Interviewer: How does a binder cover a greasy patch while also satisfying the acidic side chains around it? That is the problem posed by this site on a tetratricopeptide repeat family protein from Cyanophyceae.

The target sequence is: MATSLNNLANLYNSQGRYTEAEPLYLEALDLYKRLLGDNHPSVATSLNNLALLYYFQGRYTEAEPLYLEALDLRKRLLGDNHPDVAQSLNNLALLYYSQGRYTEAEPLYLEAINIATQALGENHPHTQTFYQNYLEMLSQLPEAELRQRFPDEVVEMLKPKPPHP

The starting minibinder is: MTAEEALARASRARRAYVRFLAERAEDEEDFEVVRSLLKKYLRAWRRVMETSGAPEVKKQGLIDVLQIALLYAEFKKRKRARR

The two are predicted to dock like this:
Amino acid sequence: MATSLNNLANLYNSQGRYTEAEPLYLEALDLYKRLLGDNHPSVATSLNNLALLYYFQGRYTEAEPLYLEALDLRKRLLGDNHPDVAQSLNNLALLYYSQGRYTEAEPLYLEAINIATQALGENHPHTQTFYQNYLEMLSQLPEAELRQRFPDEVVEMLKPKPPHP
Amino acid sequence: MTAEEALARASRARRAYVRFLAERAEDEEDFEVVRSLLKKYLRAWRRVMETSGAPEVKKQGLIDVLQIALLYAEFKKRKRARR
């Protein structure tokens, strides 16, 4: 029942039909909590899906508490070093990145990368995606800020000089 | 095998070698060897990225640079924690 609601909501979400997806995600979340209790992996997945829906709509203040709850729940149920925890950290980092909150996003990206590297390997597609997301955020930072984080040689490669006329 | 695939494979081998040396570094001389290899690797990637017109080469180069920078940061943390 709750799984079927979630699957239908996922279909609507993939079609950009956010207003039709939202009530289904809310119903699925409520049903998962009632049937399985608040401390179940399916609740964490449901929270993440609803948060992602809000994220794609630019409803960041509504997404944040759901991502935080999903992250906390996954850490408690699966352990701090589980790949699903890395995924939740990356999602929260993307949320902060999209709001220009780079100082809050960076440690989340780094933790996600570290977990994914240890659990999946540095060349795994998910790990590569986390690197790409972090690189995108770094490209938005002022050069002076990058020099506080990285050796000059690295900064020069991340921020090459613009072509001279 | 494409030139891009060959470059990516060679880059992974170089990263694995730097990691191997960094994990076994015990004194300042070992640290300087790791630092020297890091600089050589970054300069080589910069040259490739500056001379290549392929967007995929630039993207892979930036990811590899970031991977090496984070490896180096982890190495520095481990050295500081040593007693």

Designer: Every structure and outcome here reflects a computed view of the interface, not a laboratory measurement. The binder has 83 residues, so any residue I number above 100 is the target's. Binder helix 3 lays I63, L66, Q67 and L70 against target Y131, with V65 and A69 near V154. Helix 2 meets target E153 and M157.

Interviewer: What happens with R to L at position 19, V to S at position 65 and L to G at position 66?

Designer: This is expected to hurt badly. R19, on helix 1, has no stable contact, but V65 covers target V154 and M157, and L66 nestles among Y131, Y134, L135, L138 and F150. The mutant cannot be placed reliably, probably because serine and glycine strip away that hydrophobic cover.

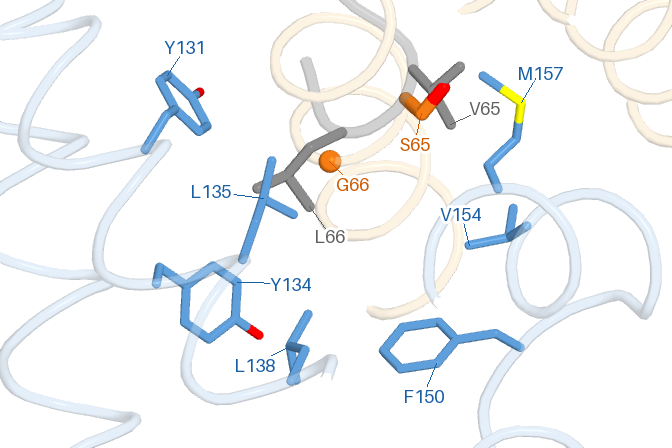
L to G at position 66 and V to S at position 65, with old side chains gray, new ones orange and target residues, including Y131, F150 and M157, blue. Only one of the repeated predictions is pictured each time, with dashes for its possible hydrogen bonds; the text goes by what most predictions agree on, which may be fewer bonds.

Interviewer: And R to Y at position 19 with I to V at position 63?

Designer: Little change is expected, so the start remains the working design. Position 19 still makes no lasting contact. The smaller valine keeps target Y131 while giving up Q132 and L135, which suggests those two contacts are dispensable here.

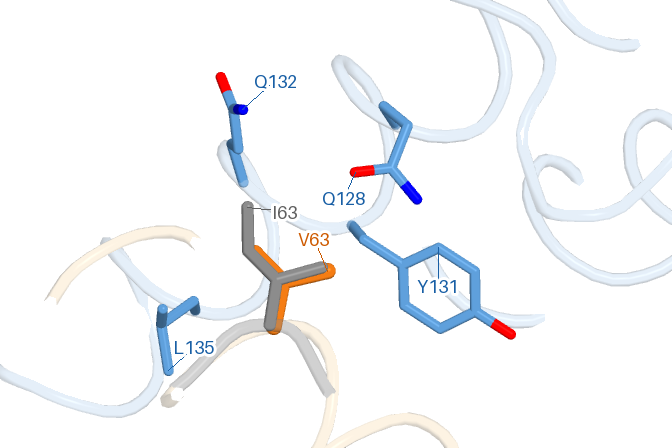
I to V at position 63, beside target Y131, Q132 and L135.

Interviewer: What about Q to G at position 67 and L to M at position 70?

Designer: That pair is expected to hurt. Q67 rests on target Y131, and L70 on L110 and Y131, whereas the mutant's placement is uncertain. Glycine may loosen the helix, and flexible methionine may fit less snugly than leucine.

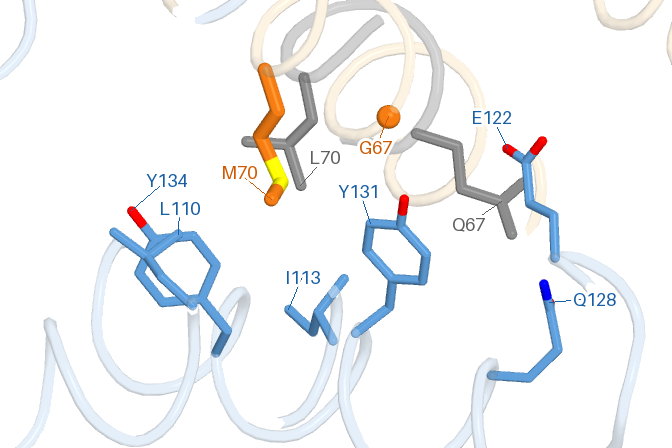
L to M at position 70 and Q to G at position 67, near target L110 and Y131.

Interviewer: How about L to R at position 42 and L to R at position 71?

Designer: These are expected to help, and the mutant becomes the working design. On helix 2, R42 keeps target E153 and M157, loses V154 and adds a salt bridge to E156. On helix 3, previously unengaged position 71 now pairs with E122. Binder L38, Y41 and W45 gain contacts, although K39 loses its bridge to E153. Positive charge plausibly suits the acidic rim, but neither arginine can take sole credit.

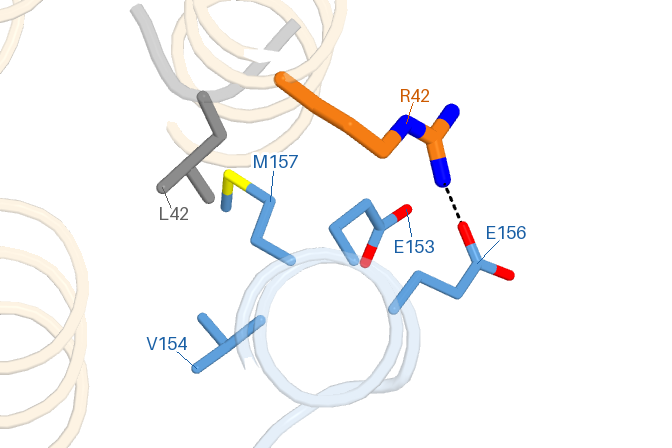
L to R at position 42, with target E153, V154, E156 and M157.

Interviewer: What of Q to M at position 60 and L to R at position 70?

Designer: They are expected to hurt severely. Q60 hydrogen-bonds to target Q128, and L70 now lies against L110, I113 and Y131. No dependable arrangement emerges for the mutant, perhaps because burying arginine's charge among those side chains is costly.

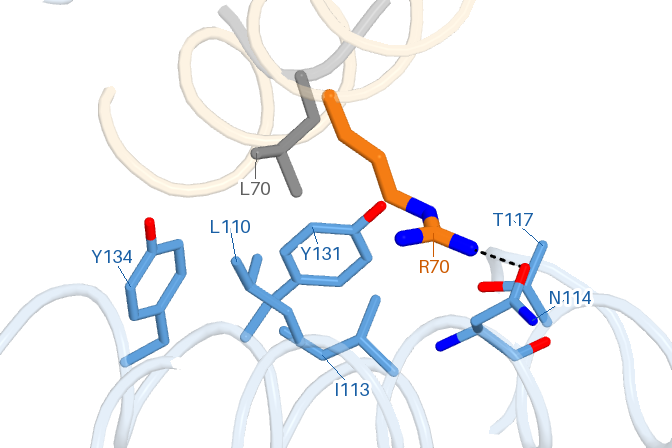
L to R at position 70, among target L110, I113 and Y131.

Interviewer: Take Y to W at position 41, I to N at position 63 and L to V at position 70.

Designer: The combination is expected to hurt a great deal. Y41 touches target M157, while I63 and L70 both meet Y131. Asparagine brings polarity to that surface and valine shortens the reach, either of which could explain why the mutant has no clear placement.

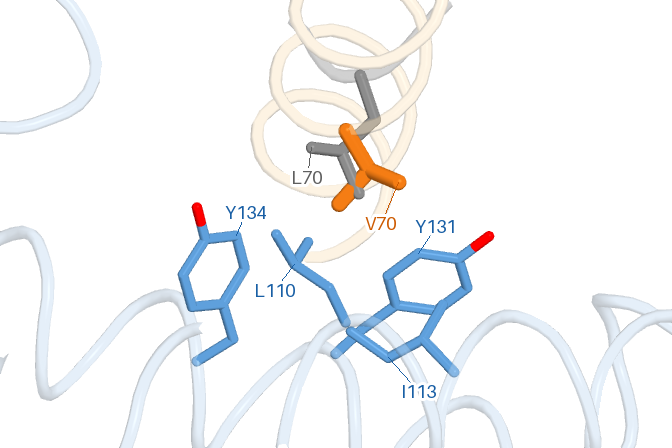
L to V at position 70, facing target L110, I113 and Y131.

Interviewer: And L to F at position 62, Q to M at position 67 and Y to A at position 72?

Designer: Together they are expected to hurt greatly. Along helix 3, L62 meets target L135, Q67 meets E122 and Y131, and Y72 meets P151. The mutant's docking is unresolved. Phenylalanine might crowd its neighbours, while alanine removes a ring that lies against proline.

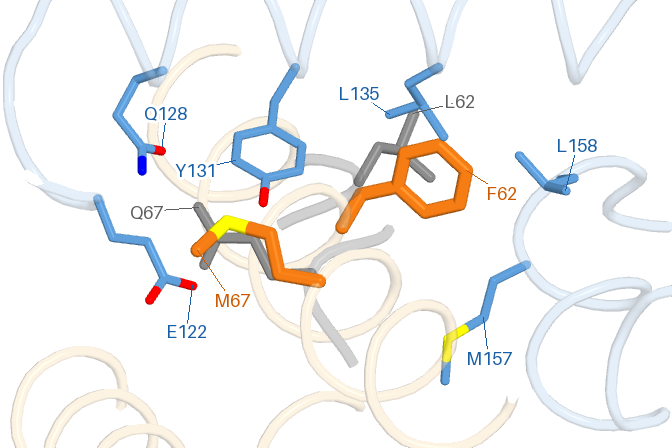
Q to M at position 67 and L to F at position 62, near target E122, Y131 and L135.

Interviewer: What comes of W to M at position 45, I to Y at position 63 and Q to I at position 67?

Designer: This set is also expected to hurt badly. W45 covers target M157, and I63 and Q67 sit against Y131. Tyrosine may be too bulky at position 63, but without a trustworthy structure for the mutant, that is only an inference.

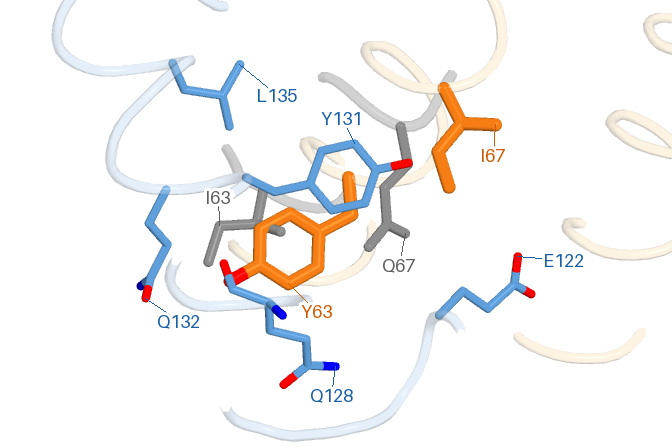
I to Y at position 63 and Q to I at position 67, around target Q128 and Y131.

Interviewer: Consider R to K at position 35, Q to F at position 67 and L to M at position 70.

Designer: Those are expected to hurt. R35, on helix 2, forms a salt bridge with target E153, and the other two positions meet Y131. The new contacts are uncertain. Lysine preserves the charge, so I suspect helix 3, especially as both mutants carrying M70 fare worse.

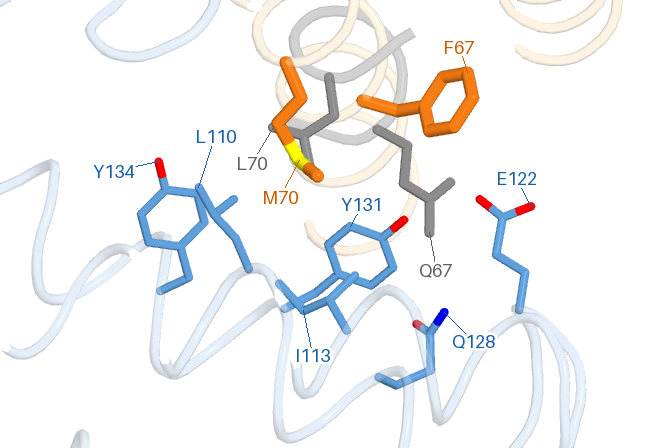
L to M at position 70 and Q to F at position 67, with target L110, E122 and Y131.

Interviewer: What about R to L at position 42 with Q to K at position 67?

Designer: The expected effect is neutral, and the working design stays. L42 trades the bridge to target E156 for contact with V154, and binder K39 regains E153. K67 keeps E122 and Y131, adding hydrogen bonds to N123, Q128 and the E122 backbone. Gains and losses may cancel.

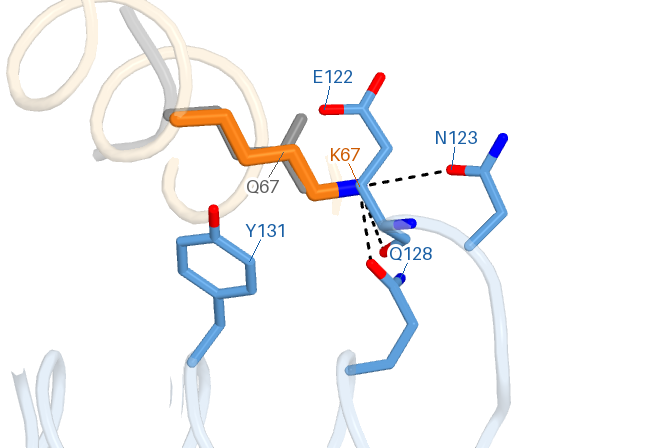
Q to K at position 67, beside target E122, N123, Q128 and Y131.

Interviewer: And R to T at position 35 with A to I at position 69?

Designer: This mutant is expected to hurt. T35 drops the bridge to target E153. I69 still touches F150 and V154, but the binder shifts, and its R46 loses a bridge to E156. The lost charge or the extra bulk on helix 3 could be responsible.

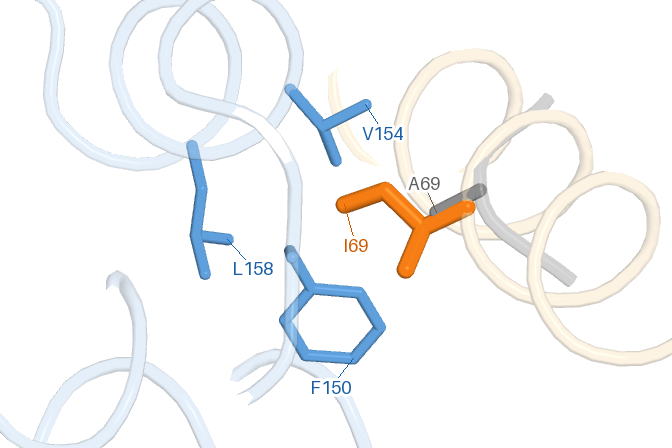
A to I at position 69, against target F150, V154 and L158.

Interviewer: How do L to Y at position 62, I to W at position 63 and A to W at position 69 fare?

Designer: They are expected to hurt severely. L62 touches target L135, I63 touches Y131, and A69 faces F150 and V154. With large aromatic rings at all three, no convincing complex forms, probably because the helix has too little room to lie flat.

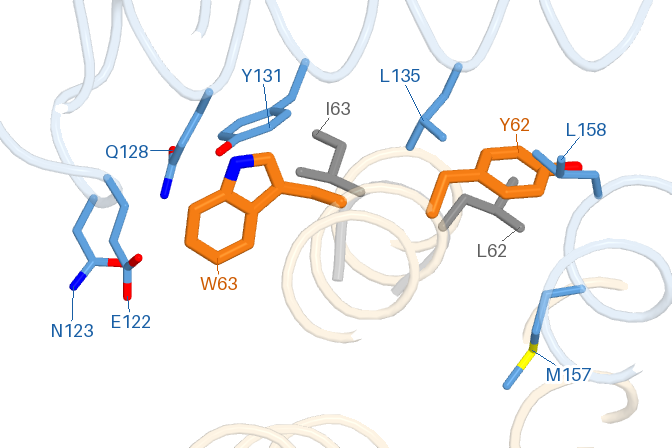
I to W at position 63 and L to Y at position 62, near target Y131, L135 and M157.

Interviewer: Suppose R to L at position 42 comes with Q to M at position 67.

Designer: That should make little difference, and neither is kept. L42 contacts target E153 and V154 but not E156 or M157, while M67 holds Y131 and lets go of E122. Methionine seems tolerable here, which points to F62 or A72 as the trouble in the earlier mutant carrying M67.

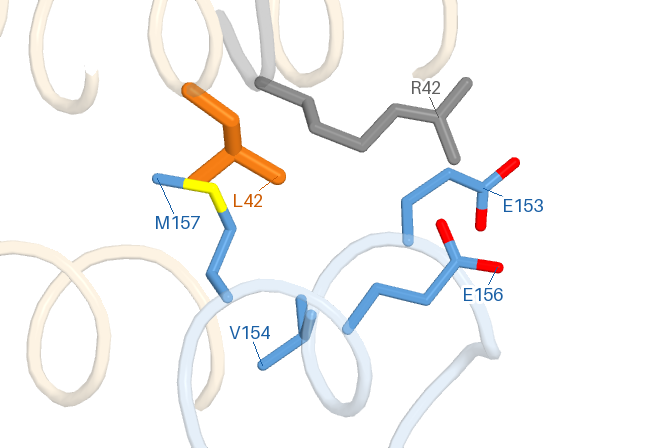
R to L at position 42, with target E153, V154, E156 and M157.

Interviewer: What about R to F at position 35 and L to I at position 38?

Designer: No real change is expected, so the working design stands. On helix 2, F35 replaces a salt bridge with packing against target P151, E153 and V154, while I38 keeps E153 but loses V154. The ring's contacts may compensate for the missing charge.

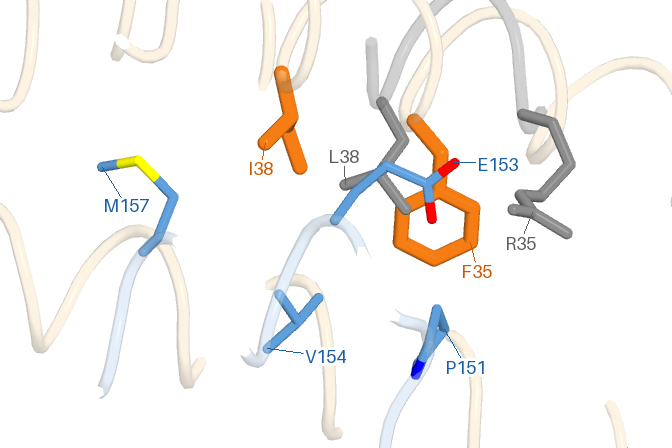
R to F at position 35 and L to I at position 38, beside target P151, E153 and V154.

Interviewer: And R to N at position 42, L to F at position 66 and Q to F at position 67?

Designer: These are expected to hurt greatly. R42 bridges to target E156, L66 fits among Y131, Y134, L135 and L138, and Q67 meets E122 and Y131. The mutant has no reliable placement. Since losing R42 is tolerated elsewhere, crowding by the adjacent phenylalanines seems the likelier cause.

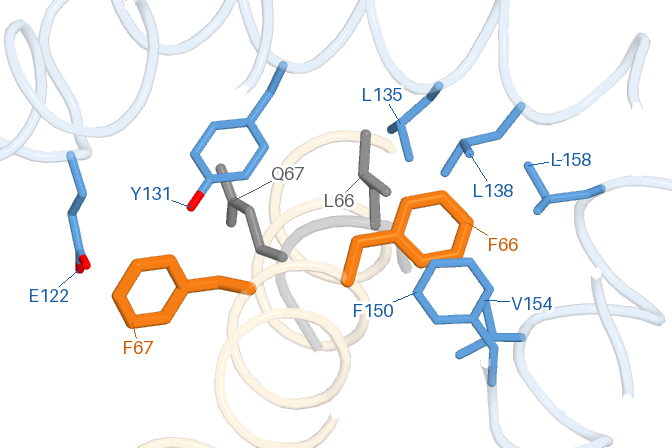
L to F at position 66 and Q to F at position 67, among target Y131, L135 and L138.

Interviewer: What of Q to R at position 60, V to A at position 65 and L to F at position 66?

Designer: That trio is expected to hurt badly. Q60 bonds to target Q128, V65 touches M157 and L158, and L66 fills the hydrophobic centre. The new contacts cannot be trusted. F66 again accompanies a large setback, though the smaller A65 or charged R60 may contribute.

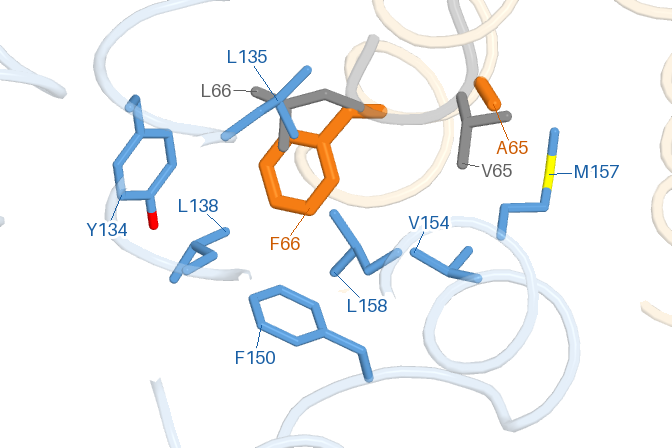
L to F at position 66 and V to A at position 65, near target L135, L138 and M157.

Interviewer: How about R to L at position 14, Q to M at position 60 and D to Y at position 64?

Designer: This is expected to help greatly, and it becomes the working design. Positions 14, on helix 1, and 64, on helix 3, have no stable target contact before or after. M60 merely grazes Q128, where glutamine makes a hydrogen bond. However, the binder shifts: A13 and A16 of helix 1 reach the target, while R35 and L38 leave E153 and Y41 leaves M157.

The mutated residues' own contacts do not explain the gain. They may alter how the binder's helices sit together, but none is isolated. Accepting M60 here also suggests that R70 is the problem in their earlier pairing.

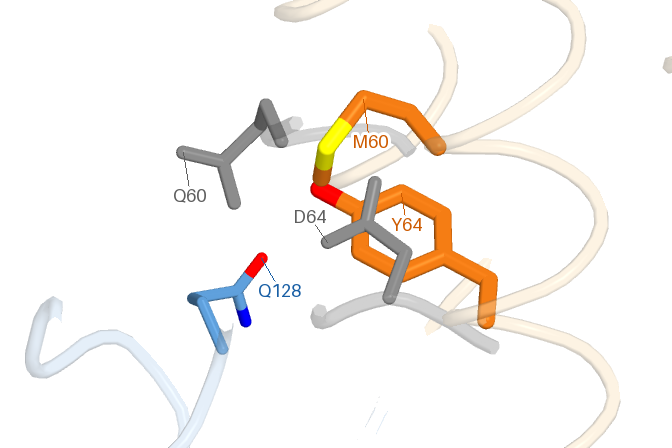
Q to M at position 60 and D to Y at position 64, with target Q128 and the old binder overlaid on the new pose.

Interviewer: Which design is best overall?

Designer: That one, with a confidently predicted interface and a large expected improvement over the start. It carries L14, R42, M60, Y64 and R71.

Its sequence is: MTAEEALARASRALRAYVRFLAERAEDEEDFEVVRSLLKKYRRAWRRVMETSGAPEVKKMGLIYVLQIALRYAEFKKRKRARR

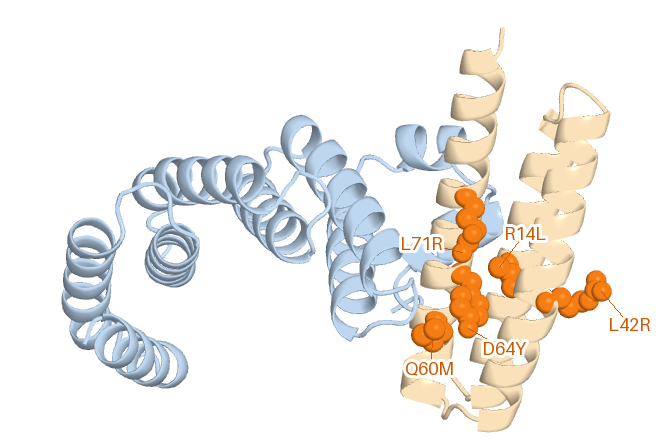
The whole final complex, with the target pale blue, the binder pale orange and side chains that differ from the start as orange spheres.

Interviewer: So what does this target want from a binder?

Designer: The predictions favor a helix of moderately sized aliphatic side chains across the hydrophobic patch. Binder L66 sits among target Y131, Y134, L135, L138 and F150, and L70 covers L110 and Y131. L62, I63 and V65 complete that face, with valine tolerated at position 63. Position 67 accepts glutamine and, alongside L42, flexible lysine or methionine.

Around the edge, they favor positive charges facing acids, with binder R71 at target E122 and R19 at E153. In the best arrangement, helix 1 also puts small A13 and A16 close to E153, and aromatic Y17 and F20 against F150 and P151.

They disfavor mutants that put large rings at positions 62, 63, 66 or 67, enlarge A69, shrink V65 or L66, or replace L70. Those mutations all come in combinations, so the warning is firmer for the face as a whole than for any single position.